A site that mixes exposed leucines and a tryptophan with acidic and basic side chains poses a double chemical problem. A binder has to cover the greasy surface while giving nearby polar groups either a partner or continued access to water. The target here was a lysozyme from Coemansia, and the binder was an 89-residue helical miniprotein. Every structure and every effect on binding described here came from a prediction model, so each is a plausible estimate and none is a measurement.

Target sequence: MRLLLAFGSAWGVCAASCTFVSPGTLALLKATEGFVALPAPDQVGAPTVGHGHQCQRPGCDEIAAWLPLTPLSAHELLLLDIKPFAQALSAAIPPTVPLNDSQWGALVSWAYSVGTESARTSALVRRLARGDDPQAVVAEELPKWNRVGESQVIPGLVARRAAEVALFNQPSARAAHPRCWAGEHPVATATSKV

Starting binder sequence: MVEIYSLEEFLKLLRIEAIVRRKRMSLFNGKKPSEKSIEKAKEALDEYIEEIKKNNDSDEFTLDDLIAFLDDFFEQYIYDEFFNDLEDR

The two are predicted to dock like this:
């Protein structure tokens, strides 16, 4: 038997938040971000591809070898795009605020929507950091994020915030922050279809 | 119209797509994994596939299953290497 995470890699075991999210979170992100196989402008003209990947240039030259995206490669791109948002939240939320993977996924989905700077400087993160009850904070603060700039309330964002609150409230035994469940010990890895 | 794979077809596809995903991740990060890391990943994938065989009676697998198993493998077996590929050393 191989215990990949138990053989003394200290940096891989201590105080590492998950840089990935749960399958339920990915489903939410895909539903809310949609899918496009080739770069196209979003609502504000920003070049976008896959599940909300923001291109550096209109042709997305930085990932040209991936284009056109398939469901698999768009999924993989989403996994990669999530990581800086998870890292930003890990840096912003102190290790004294334990979060499971459903809670983590909800916050990462929110950060993906509003941007890392907005998330980092938010009242939501500030209240978590000072030790307020996470369920109360999320229920009160997430619904406020329902606009783009000074726009009127956007019904799609209202719905997304509500789905993220619901995700935050789903029970889970899998720790995501400050210590990712996957960083402790590989579980028996086969998912049974039967 | 949903594509269905047998267990044997699925495991063959899983091997191929695990390699493809790793190449895409390396390309995205602008870094090549070491030969030691590649060999370690191959050993981990062999072990993972043997566990799938032991724990599955199904002979009907879908694209969603492929995604779930690939994610599970990369999250649990390759996580440290992928994480290190994103860190500036």

In the starting model, the binder's first helix lay against the target's W66 and its helical stretch from L72 to L80, presenting E17, R21, R24, M25 and F28. The binder's third helix reached the target's H75, F20 and W181, while residues in and around the preceding loop met the target's C-terminal tail. Each round was compared with the baseline, the best design up to that point.

The first round tested F28L, which was predicted to impair binding. The binder's F28 had rested against the target's I63, W66, L77 and L80, and with leucine in its place the model could not settle on an arrangement of the two proteins. Leucine is hydrophobic but smaller than phenylalanine and lacks its flat face, so it probably covered this broad patch less well. The starting design remained the baseline.

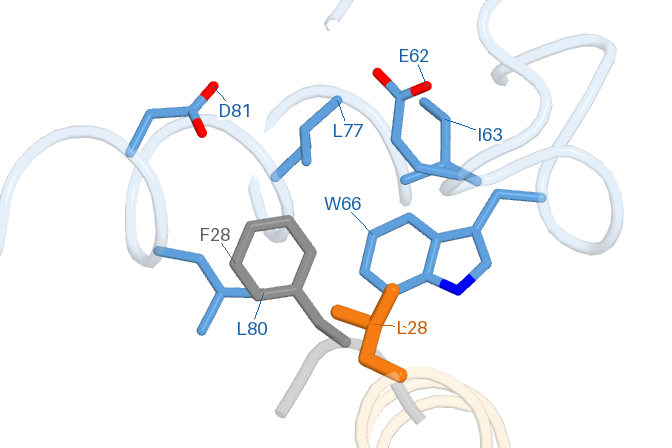
F28L beside the target's I63, W66, L77 and L80, with the old side chain in gray, the new one in orange and target residues in blue. Only one of the repeated predictions is pictured each time, with dashes for its possible hydrogen bonds; the text follows the consensus of the predictions, so the two can differ.

With L66S, predicted affinity fell sharply. The binder's L66, in the third helix, had only grazed the target's L72, yet the variant had no reliable docked position. So slight a contact hardly explains the loss. The leucine may have supported the binder's own helical packing, a job for which a small polar serine is poorly suited.

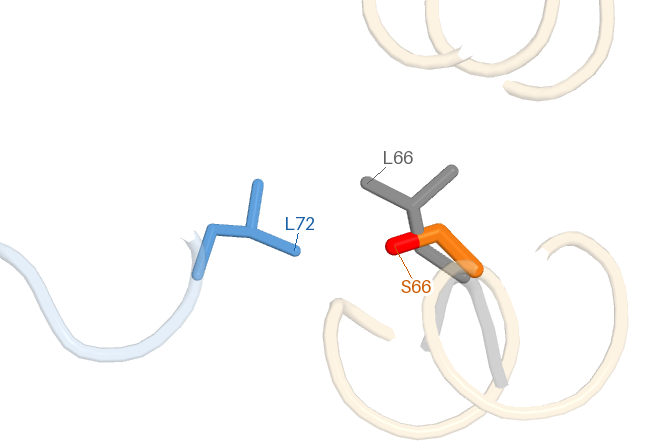
L66S near the target's L72, with the variant laid onto the earlier design's pose.

The pair F28M+E75Q was expected to hurt binding badly. It replaced the ring on the hydrophobic patch with a flexible chain and neutralized the binder's E75, which had leaned on the target's F20. No dependable complex emerged. Loss of the ring was a plausible cause in light of F28L, although the two mutations could not be separated.

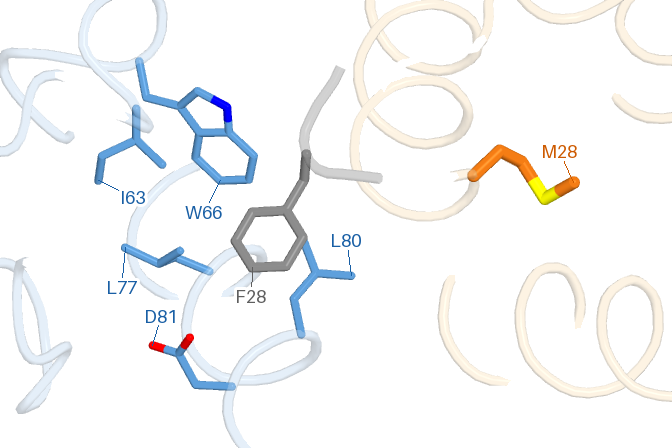
F28M among the target's I63, W66, L77 and L80, with the variant laid onto the earlier design's pose.

F61Q was also predicted to impair binding severely. The binder's F61, in the loop before the third helix, had lain against K193 in the target's tail, and the glutamine variant could not be placed with certainty. An aromatic ring can shelter the hydrocarbon stem of a lysine and can also brace its own loop. Glutamine may have done less of either.

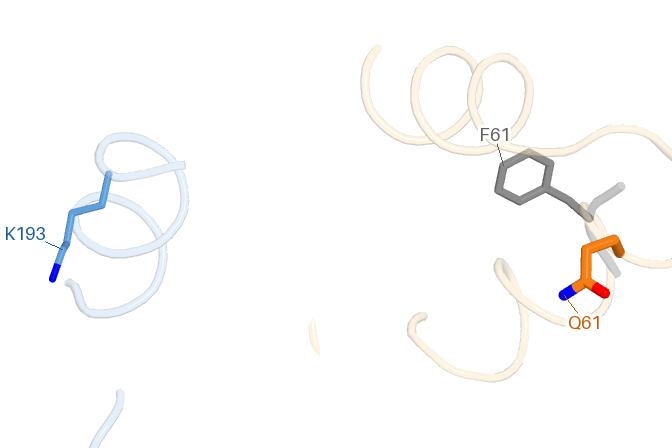
F61Q next to the target's K193.

Next came M25I, and predicted affinity rose. The binder's residue 25, in the first helix, contacted the target's L80 both before and after the change. The binder shifted somewhat, and its F28 lost contact with the target's I63. The contacts alone did not explain the gain, but isoleucine has fewer rotatable bonds than methionine and may have offered L80 a better-defined surface. M25I was carried into the baseline.

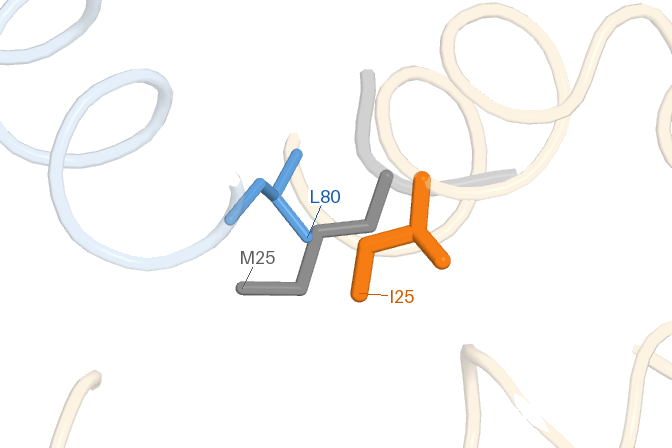
M25I against the target's L80.

N29Y, one helical turn farther along, was predicted to improve binding. The asparagine had had no lasting contact with the target, whereas the tyrosine just reached its L80. In the adjusted pose, the binder's R24 touched the target's S73, and the binder's E75 formed a salt bridge with the target's K83. The ring may have extended the hydrophobic face of the helix, though the benefit could equally have come from the repositioning. The baseline now held M25I+N29Y.

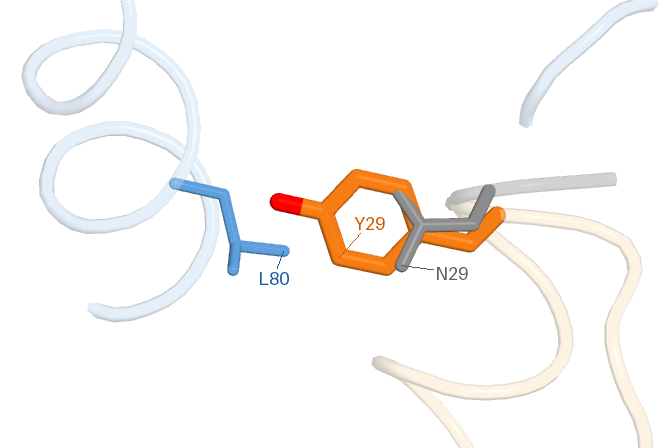
N29Y near the target's L80.

For R21M+E87D, predicted affinity dropped steeply. The binder's R21 had lain along the target's E76 and formed a salt bridge with it. The binder's E87, in the fourth helix, had met the target's R2 through a salt bridge, a backbone hydrogen bond and side-chain packing. Methionine removed the charge from one pair and aspartate shortened the reach of the other, so either could account for the absence of a credible complex.

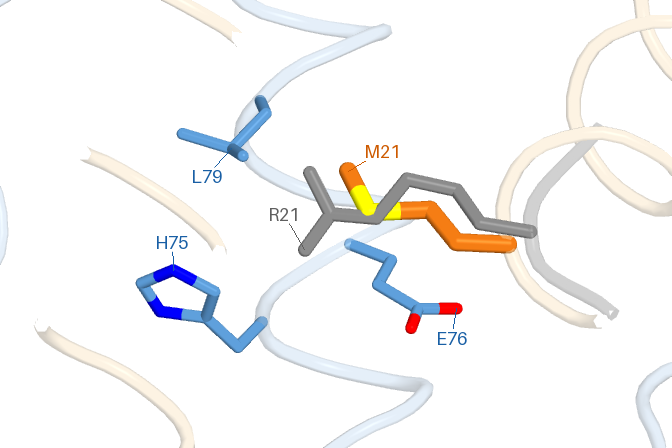
R21M beside the target's H75, E76 and L79.

D71G+L86V was expected to hurt binding greatly. The binder's D71 had sat against the target's H75 and hydrogen bonded to it, while the binder's L86 had had no regular partner on the target. The variant's placement was left unresolved. Glycine removes the hydrogen-bonding group and tends to loosen a helix, which made it the likelier cause, but valine could also have disturbed the fourth helix.

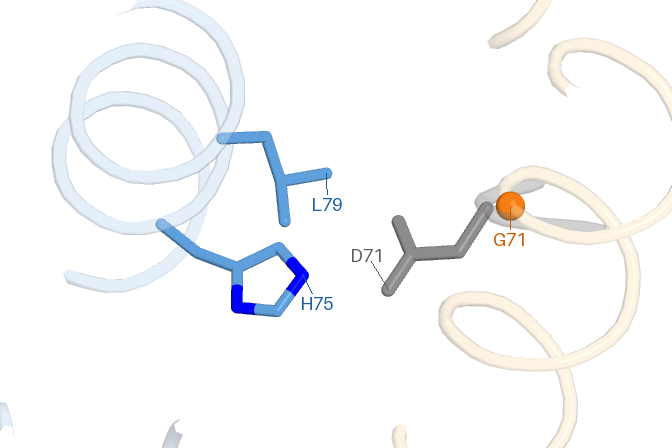
D71G near the target's H75 and L79, with the variant laid onto the earlier design's pose.

Y79N+F82D left predicted affinity about the same. In the baseline neither binder position touched the target consistently, and neither did afterward, which probably explains why two aromatic rings could be given up. A shift brought the binder's E60, F61 and D65 to the target's K193, while contacts with the target's S73, V187 and A190 were lost. The baseline was retained.

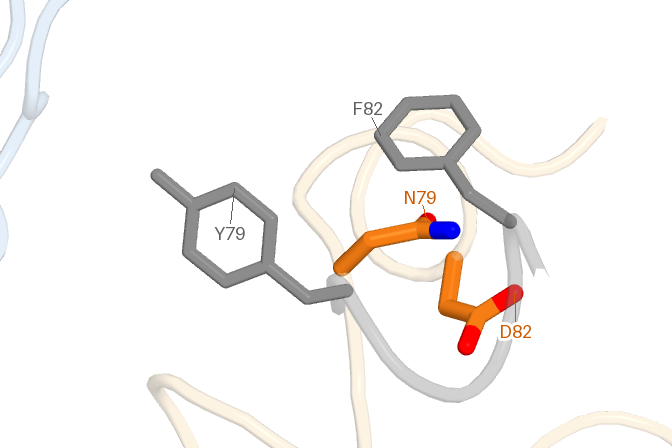
Y79N+F82D, with the old binder laid onto the new pose and no target residue close enough to be drawn.

R24A+R89F was predicted to weaken binding drastically. The binder's R24 had done two jobs, lying against the target's W66 and S73 and forming a salt bridge with its E76. Alanine could supply neither the length nor the charge, and no trustworthy docking was found. Because R89, at the binder's end, had had no persistent target contact, suspicion fell mainly on R24A, though it was not tested alone.

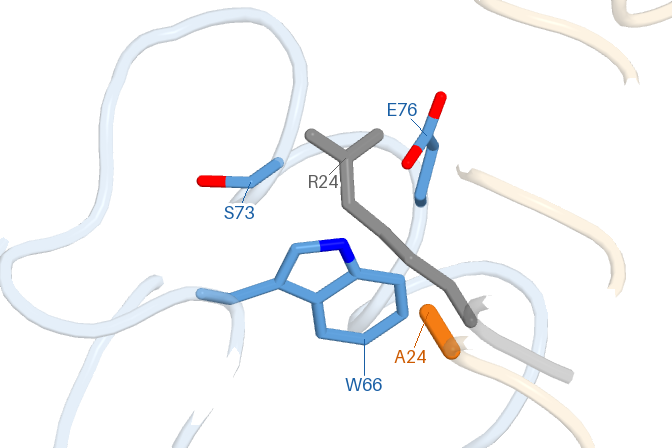
R24A facing the target's W66, S73 and E76.

With D85E+R89V, predicted binding was essentially unchanged. Both binder positions stayed out of regular contact with the target, and a shift in pose cost the binder's D72 its contact and backbone hydrogen bond with the target's A188. The pair was not kept. Its tolerance suggested that R89 was dispensable, which strengthened the case against R24A in the previous round.

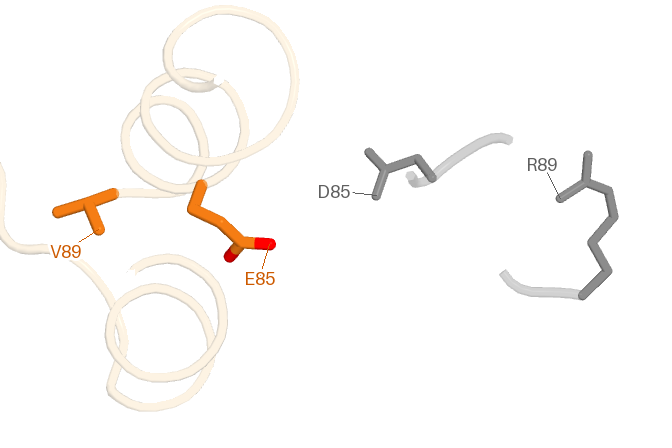
D85E+R89V, with the old binder laid onto the new pose and no target residue near enough to be shown.

Predicted affinity fell a long way with D71K+D85N. The binder adopted a different pose, in which its K71 kept no stable target contact and the hydrogen bond to the target's H75 was gone. The binder's residue 85 remained away from the interface. Lysine cannot accept a hydrogen bond as aspartate does, and both poorly performing variants at position 71 had lost the carboxylate. That pointed to the pairing with H75, although each variant carried a second mutation.

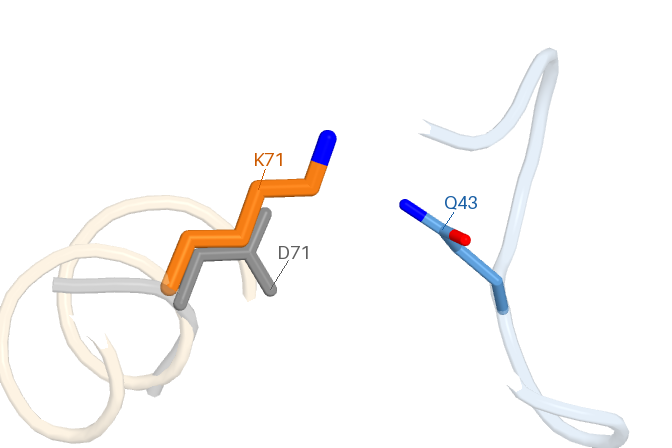
D71K with the target's Q43, the old binder being laid onto the new pose.

N56D made little difference to predicted affinity. The binder's loop residue N56 had hydrogen bonded to the backbone of the target's A190, whereas the aspartate only brushed T191. The binder's F61 lost its contact with A190, and its F69 moved from the target's A188 and T189 to T191. The tail seemed able to trade one set of contacts for another at little cost, and the baseline stood.

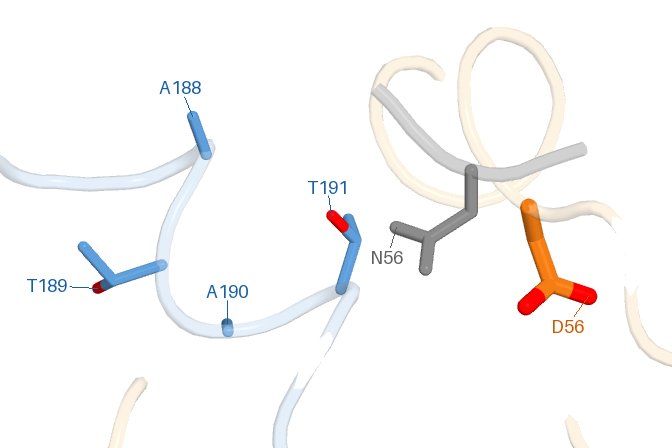
N56D alongside the target's A188, T189, A190 and T191.

The neighboring mutation N55Y was expected to hurt binding substantially. The binder's N55, at the end of the second helix, had made only glancing contact with the target's V187 and T189, and the tyrosine variant yielded no convincing complex. Those light contacts did not explain so large an effect. The bulky ring may have crowded the tail or upset the turn out of the helix.

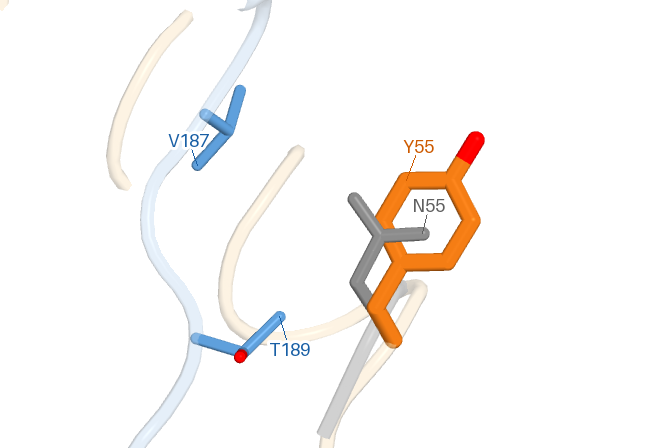
N55Y near the target's V187 and T189, with the variant laid onto the earlier design's pose.

F28I was predicted to impair binding heavily. In the baseline the binder's phenylalanine still covered the target's W66, L77 and L80, and with isoleucine the docking became uncertain. The side chain that had helped at position 25 thus did not suit position 28. Taken with the leucine and methionine variants, this suggested that the patch needed the breadth of an aromatic ring as well as hydrophobicity.

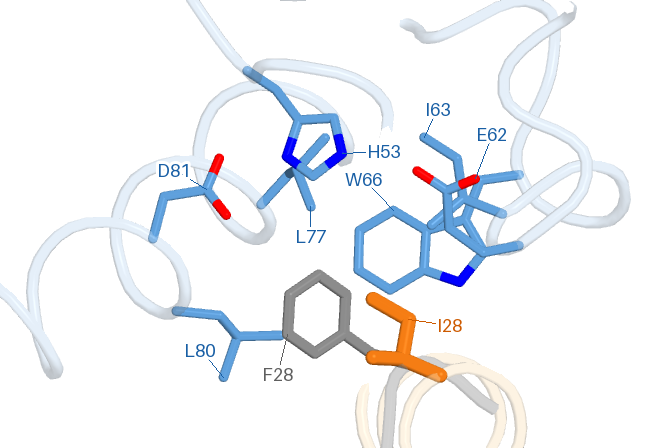
F28I beside the target's I63, W66, L77 and L80.

R21F+F69L brought a large fall in predicted affinity. The binder lost the salt bridge from R21 to the target's E76, together with the ring of F69, which had lain along the target's A188, T189 and A190. The model found no well-defined binding mode. As with methionine earlier, a nonpolar residue at position 21 may have shielded E76 from water without balancing its charge, but F69L could have contributed too.

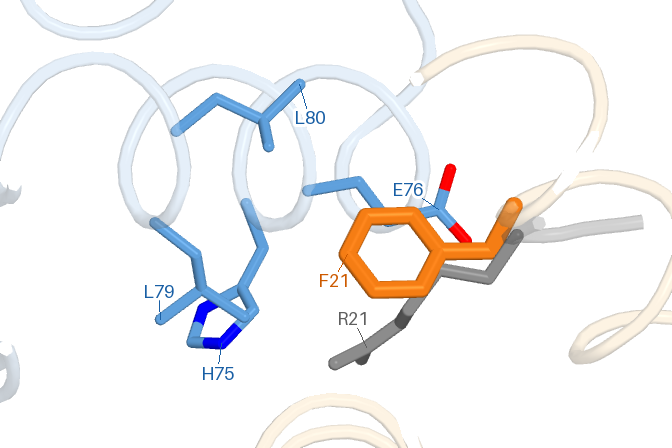
R21F near the target's H75, E76, L79 and L80.

I52V+Q76N was predicted to improve binding. The binder's residue 52, in the second helix, had no sustained target contact in either form. Its Q76 had touched the target's P186 and hydrogen bonded to the backbone of H185 and P186, whereas the shorter N76 only skimmed W181, A182 and H185. As the pose shifted, the binder's F83 came against the target's K83, the salt bridge from the binder's E75 to that lysine disappeared, and the binder's R24 left the target's S73. The smaller side chains may have let the helices seat better, but the contacts gave no clear explanation and neither mutation could be credited alone. Both were kept.

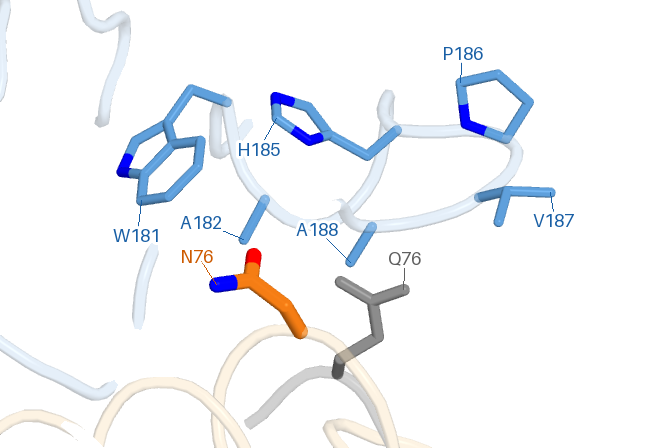
Q76N near the target's W181, A182, H185 and P186.

The best design overall was therefore M25I+N29Y+I52V+Q76N. Its predicted binding was far better than that of the starting design, and its interface was modelled with confidence.

Final binder sequence: MVEIYSLEEFLKLLRIEAIVRRKRISLFYGKKPSEKSIEKAKEALDEYIEEVKKNNDSDEFTLDDLIAFLDDFFENYIYDEFFNDLEDR

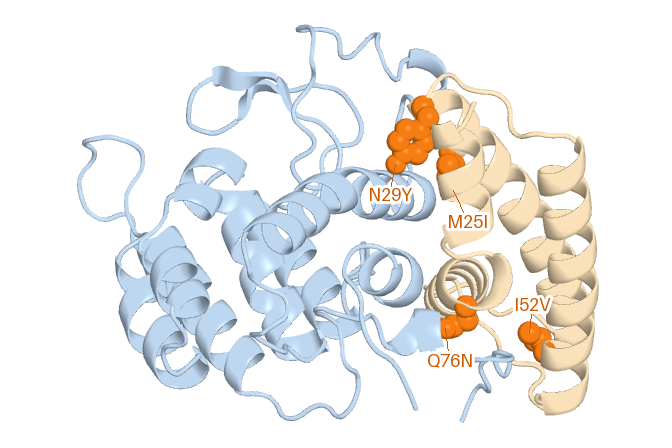
The whole final complex, with the target in pale blue, the binder in pale orange and the side chains that differ from the start as orange spheres.

For this target, the predictions favored a binder whose first helix covered the hydrophobic patch and paired with the charge beside it. That meant phenylalanine at binder position 28 over the target's W66, L77 and L80, with isoleucine at 25 and tyrosine at 29 toward L80. They also favored arginines at binder positions 21 and 24 for the target's E76 and aspartate at 71 for its H75, although that evidence came from paired mutations. The binder's E17, I67, E75 and F83 completed the final interface, against the target's L72, H75, F20 and K83 respectively.

The changes to avoid, by these predictions, were aliphatic replacements for the binder's F28, loss of the polar partners of the target's E76 and H75, polar substitutes for the binder's L66 or F61, and a bulky ring at its position 55. Individual contacts with the target's tail came and went, and those with the helical face around W66, H75, E76 and L80 appeared the sounder basis for a design.